Designing a minibinder against a Metallosphaera transcriptional regulator-like protein

The target was a transcriptional regulator-like protein from Metallosphaera.

Target sequence: MERDSRKLIIPCESAMRDVIPAIKAILVDQLVKDGISQSKAAALLGITPAEVSYYLKGKRADGKYKQVLEKDEEFMEMIAQYATRLTDADQINICPICSLARKKLGIMDYTCPYDW

Starting minibinder: SRAKEEVEAKLKEVAVLAEAYDEHPENEVEIVRLLEEIKAILKDVVENSKDEKVRRKARVLIRLIRLAGGDEPRGLKQIAEAMIKYLNQ

Predicted structure:
Amino acid sequence: MERDSRKLIIPCESAMRDVIPAIKAILVDQLVKDGISQSKAAALLGITPAEVSYYLKGKRADGKYKQVLEKDEEFMEMIAQYATRLTDADQINICPICSLARKKLGIMDYTCPYDW
Amino acid sequence: SRAKEEVEAKLKEVAVLAEAYDEHPENEVEIVRLLEEIKAILKDVVENSKDEKVRRKARVLIRLIRLAGGDEPRGLKQIAEAMIKYLNQ
């Protein structure tokens, strides 16, 4: 029973499917909690208002990953920092928070330069 | 604590150097050195502090330094000031 026999490992491929939607869902929740409109949250995250609505309704991300991450104090402190930077109109690299999320979820099957 | 005071002092120095970057682009060298020194101090805190809240804050700050490492030096003043604010929360 082979888990994965690929020679080329692209850690972001699985993160895009599983982890990043949970991060985005939590960022949407945080931005709205901070008083940002859904349309502005969509613009800040580079997604559509329909996608923001889906995240808020719990239709866009794995609920178990979201629940684990949003209860983690360290992760949520990073979310607060990201939300602040996003509302200041800076571009922000998701890789540091993605690395933290994968560590908290135990999804560390592959090496990423941001992992430590 | 001594580590907190040292990190704050170095972040203030980064902010000053970043503010002067247009006039003194050579400041980037010292900025990078300061950020590496801050990261080393924070890694020591992560390894040796007995207070989990202190260790957690240090880990978050390390990741914020790594987030800043690809940024234009002109933007580092605001980032350093945000890190100082977080450090003092």

All structures here were modeled, and the effects on binding are estimates that have not been checked by experiment.

The first mutant, I79L, was predicted to be helpful. Binder position 79, in helix 4, lay against target R85 with either side chain, and binder R66 picked up a contact with target P96. Leucine's different branching may have fitted better, though the contacts gave no clear reason. This became the baseline.

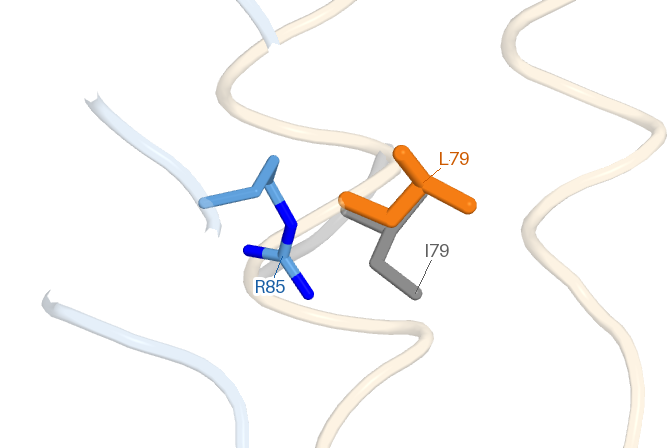
I79L beside target R85, with the old side chain in gray, the new one in orange and the target in blue. Throughout, dashed lines are the polar contacts of just the one model drawn; the discussion ignores those that don't recur across predictions.

With G70T+A82Q, predicted affinity rose. Binder loop position 70 had no consistent partner before or after. In helix 4, A82 had only grazed target Q81, whereas glutamine hydrogen-bonded to both its side chain and backbone and rested against target T84 and R85. That longer polar reach was the likelier explanation, although the mutations were not separated. Both were carried forward.

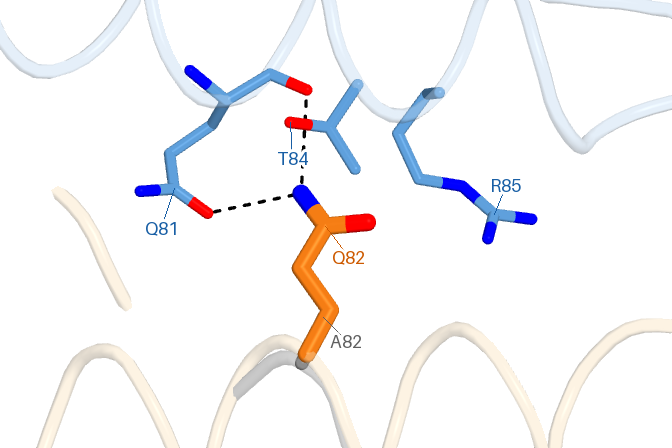
A82Q with target Q81, T84 and R85.

L67K+Y86H underperformed badly in silico, and the binder could not be placed reliably on the target. In the baseline, L67 of helix 3 sat among target Y82, I92, N93 and P96, while Y86 of helix 4 hydrogen-bonded to target E77. A charge in that largely nonpolar patch could have been costly, as could the shorter reach of histidine. Neither was kept.

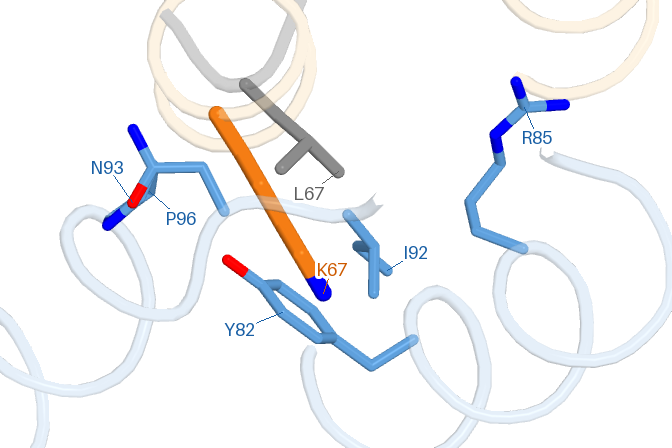
L67K, overlaid on the baseline's pose, with target Y82, R85, I92, N93 and P96.

R63Y+R66Q, both in helix 3, left predicted binding about unchanged. Tyrosine kept the contacts of R63 with target M78, L100 and W116, exchanging hydrogen bonds to target S99 and the P96 backbone for one to K103. Glutamine moved position 66's hydrogen bond from the backbone of target P113 to that of Y114. The trades seemed to balance, and the baseline stayed.

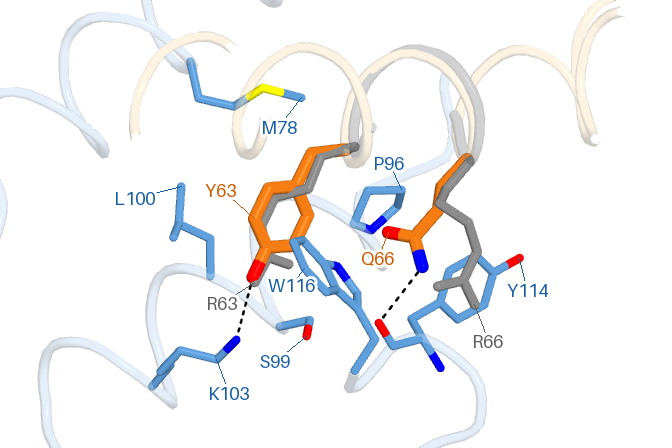
R63Y+R66Q with target M78, P96, S99, L100, K103, Y114 and W116.

For R63Y+Y86F, predicted affinity fell sharply. This time binder Y63 hydrogen-bonded to target E74, and F86, lacking a hydroxyl, lost the bond to target E77 along with the contact with Q81. Binder R59 also came off target W116, and binder L67 off target P96. Since R63Y had been tolerated alongside R66Q, the cost may have depended on the combination. The pair was dropped.

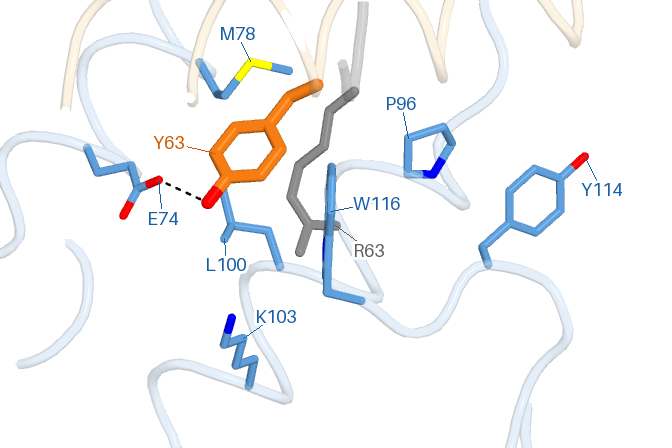
R63Y with target E74, M78, P96, L100, K103, Y114 and W116.

Q82T was predicted to be very harmful. No dependable bound arrangement emerged, so there were no new contacts to read. Threonine is probably too short to reproduce glutamine's hydrogen bonds to target Q81, and its branching near the backbone is less suited to a helix. The binder kept Q82.

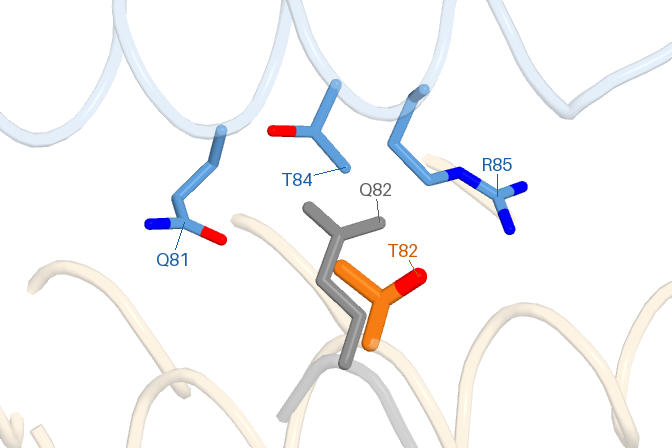
Q82T with target Q81, T84 and R85.

Predicted binding was greatly reduced by L64T, in helix 3. Leucine had nestled against target M78 and Q81, and the smaller, more polar threonine hardly reached either. Binder R63 also lost its hydrogen bond to target S99. Contacts gained elsewhere apparently could not make up for the looser fit, and leucine stayed.

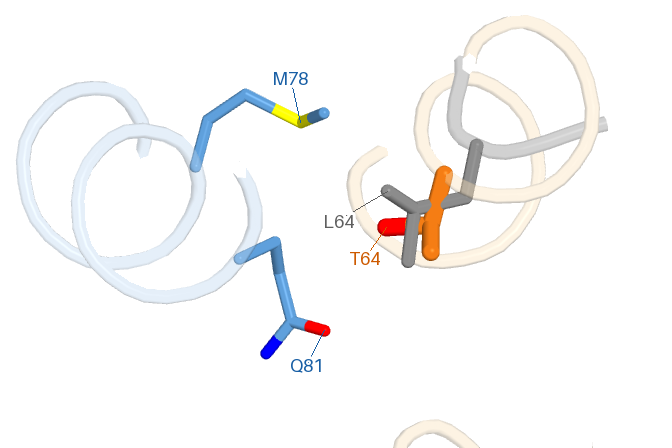
L64T with target M78 and Q81.

R59P underperformed the baseline by a wide margin in silico. Proline still touched target E74 and W116 but could not form arginine's salt bridge to E74, and binder R56 lost its close packing with target E73, E74 and E77. Besides removing a useful charge, proline probably disturbed helix 3, since it has no backbone amide hydrogen to donate. It was discarded.

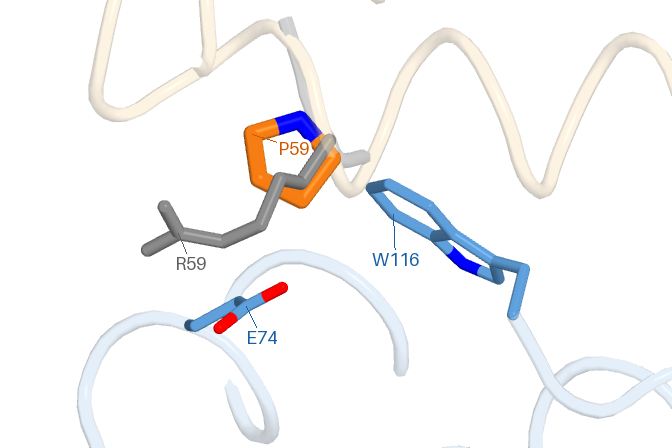
R59P with target E74 and W116.

D71Q+Q82V made predicted affinity fall steeply and gave no convincing model of the complex. Binder loop residue D71 had only brushed target Q91, whereas valine removed the amide that bonded to target Q81. The resemblance to Q82T pointed toward position 82, without clearing D71Q. Neither was retained.

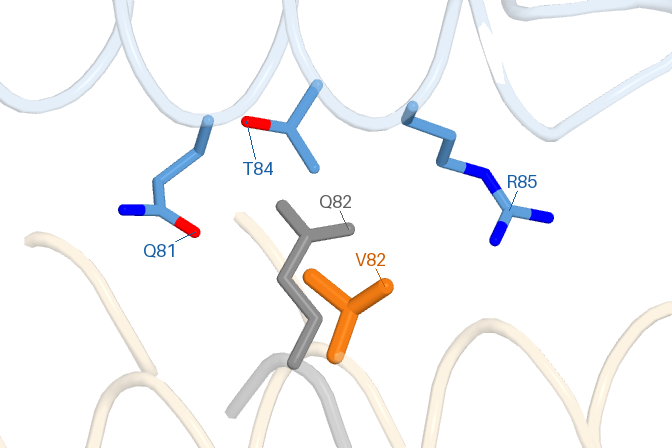
Q82V with target Q81, T84 and R85.

L64M was predicted to be strongly harmful. Methionine stayed against target Q81 but lost M78, and binder L67 slipped off target P96. Taken with L64T, this suggested that the site depended on leucine's shape and that a nonpolar side chain of similar size was not enough. The baseline held.

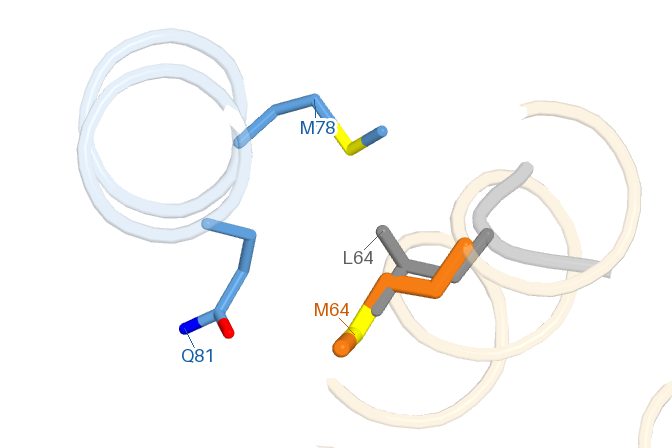
L64M with target M78 and Q81.

R66M+Q78S outperformed the baseline in silico. In helix 3, methionine gave up arginine's hydrogen bond to the target P113 backbone, but lay across target P96, Y114 and W116, whose rings suit a flexible nonpolar chain. In helix 4, Q78 had merely skimmed target R85 and D88, while serine hydrogen-bonded to R85, as binder Q82 now did too. Either mutation could have supplied the gain, and both entered the baseline.

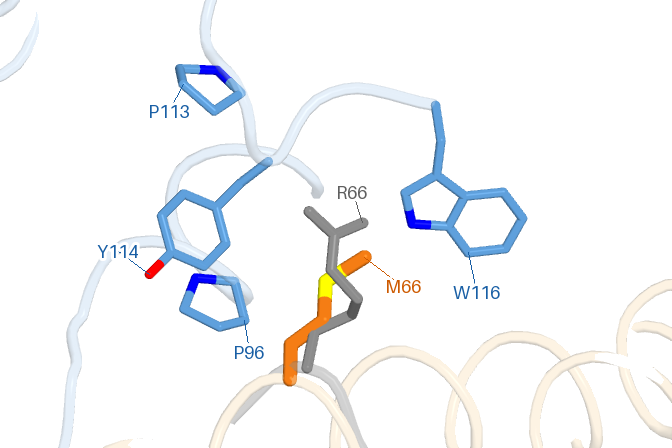
R66M with target P96, P113, Y114 and W116.

With R56K+R59L, predicted binding was much reduced. Lysine kept a salt bridge to target E73 but lost the one to E77, along with arginine's broader packing. Leucine still touched target W116 but had no charge to pair with target E74. Helix 3 thus appeared to lose much of its hold on this acidic stretch, and both arginines remained.

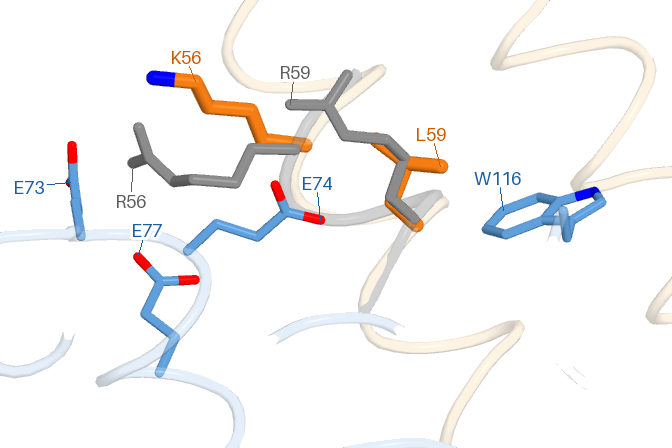
R56K+R59L with target E73, E74, E77 and W116.

E72D was predicted to be harmless, with no real gain. The binder's loop glutamate had been near the like charge of target D90, and the shorter aspartate made no lasting contact. Any repulsion relieved was presumably small, so the baseline still carried E72.

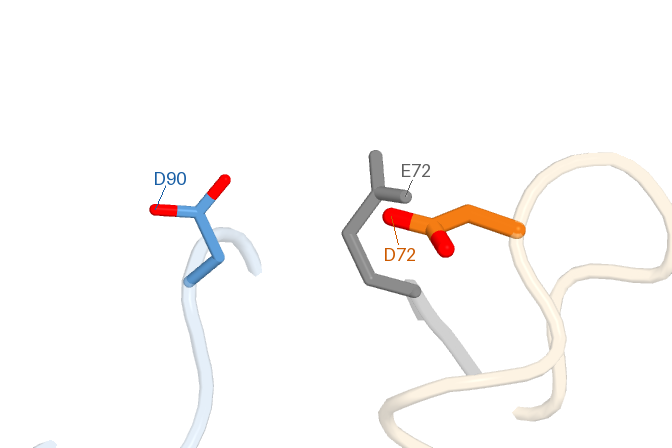
E72D with target D90.

Y86F on its own left predicted affinity roughly level. Phenylalanine lost the hydrogen bond to target E77 but leaned on both E77 and Q81, so the hydroxyl looked dispensable here. That argued against blaming Y86F alone for the R63Y+Y86F result, although the baseline had since changed. Tyrosine was retained.

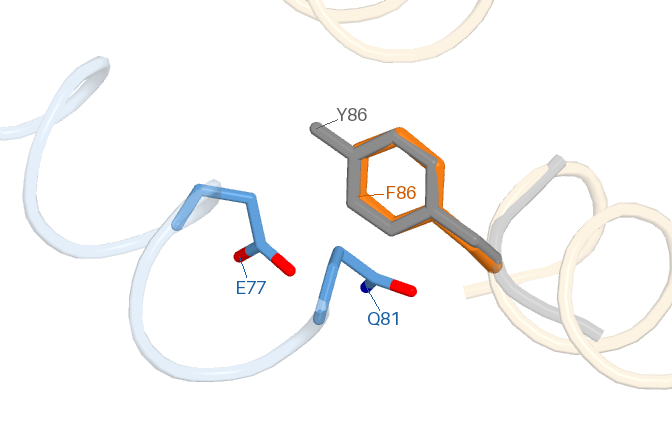
Y86F with target E77 and Q81.

L64N+M66W underperformed heavily in silico. Asparagine hydrogen-bonded to target Q81 but gave up target M78. Tryptophan bonded to the target P113 backbone and kept Y114 and W116, yet lost P96. Its share of the damage was unclear, but every replacement of binder L64 had now weakened the contact with target M78 and fared poorly. Both mutations were left behind.

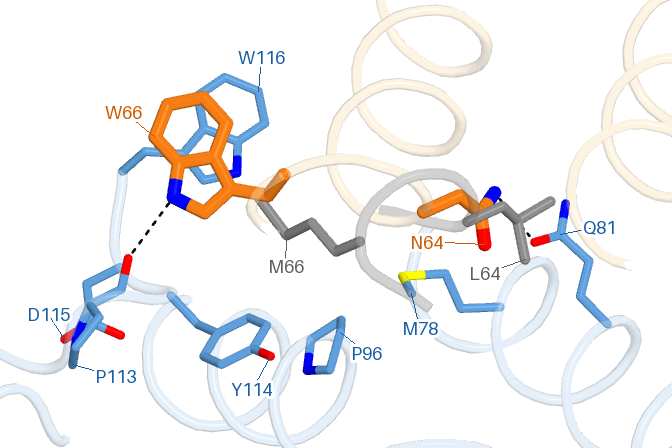
L64N+M66W with target M78, Q81, P96, P113, Y114, D115 and W116.

Predicted binding was essentially unchanged by T70Q. The longer glutamine reached from the binder's loop to target N93, where threonine had made no regular contact. A light touch from a flexible side chain may have been worth little, and the baseline kept T70.

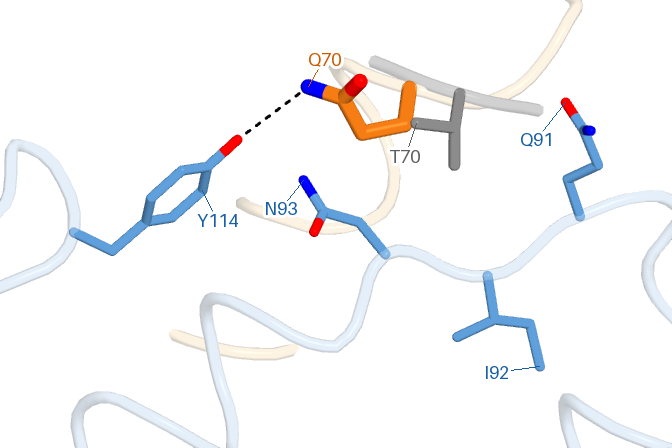
T70Q with target Q91, I92, N93 and Y114.

L67M+D71E improved predicted binding. Leucine had lain against target Y82, N93 and P96; methionine met target Y82, R85 and I92, and its backbone hydrogen-bonded to that of target N93. Where D71 had scarcely reached target Q91, glutamate formed a salt bridge with target R85, touched A89 and I92, and made a backbone hydrogen bond with Q91. Together these seemed to outweigh its closeness to the negative charge of target D90. Binder R63 also traded its hydrogen bonds for a salt bridge with target E74. Neither mutation was tested alone, and both were kept.

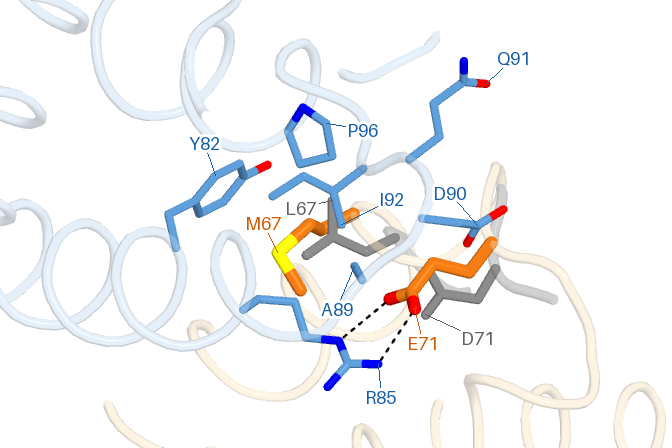
L67M+D71E with target Y82, R85, A89, D90, Q91, I92 and P96.

That mutant was the best overall. It carried R66M+L67M+G70T+D71E+Q78S+I79L+A82Q, had a confidently modeled interface and far outperformed the starting design in silico.

Final minibinder: SRAKEEVEAKLKEVAVLAEAYDEHPENEVEIVRLLEEIKAILKDVVENSKDEKVRRKARVLIRLIMMAGTEEPRGLKSLAEQMIKYLNQ

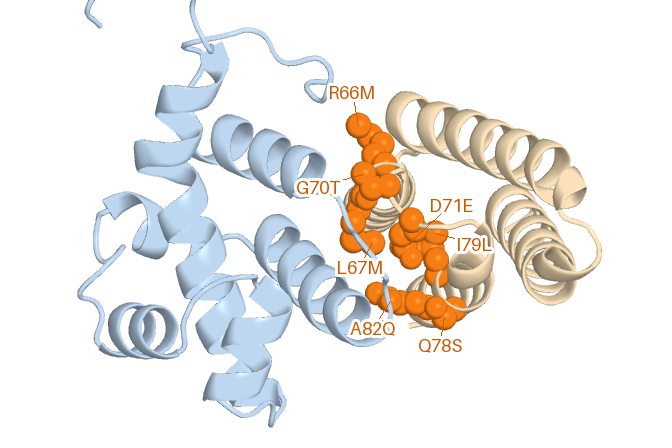
The final complex, with the target in pale blue, the binder in pale orange and side chains that differ from the start as orange spheres.

Along binder helix 3, the predictions favored positive charge followed by nonpolar packing. Arginines at 56, 59 and 63 met the target's acidic E73, E74 and E77, with R63 also lying across target M78, L100 and W116. Leucine at 64 fitted target M78 and Q81. Methionines at 66 and 67, each introduced with another mutation, covered the target's P96, Y114 and W116 patch and its Y82 and I92 patch, respectively.

In the binder's loop and helix 4, the predictions favored partners for target Q81 and R85: a long hydrogen-bonding glutamine at 82, glutamate at 71, serine at 78 and leucine at 79. Tyrosine or phenylalanine served at 86, and positions 70 and 72 tolerated the swaps tried. The models argued against replacing binder L64, putting short branched residues at 82, placing proline at 59 or removing the arginines at 56 and 59 together, and also against the pairs L67K+Y86H and R63Y+Y86F.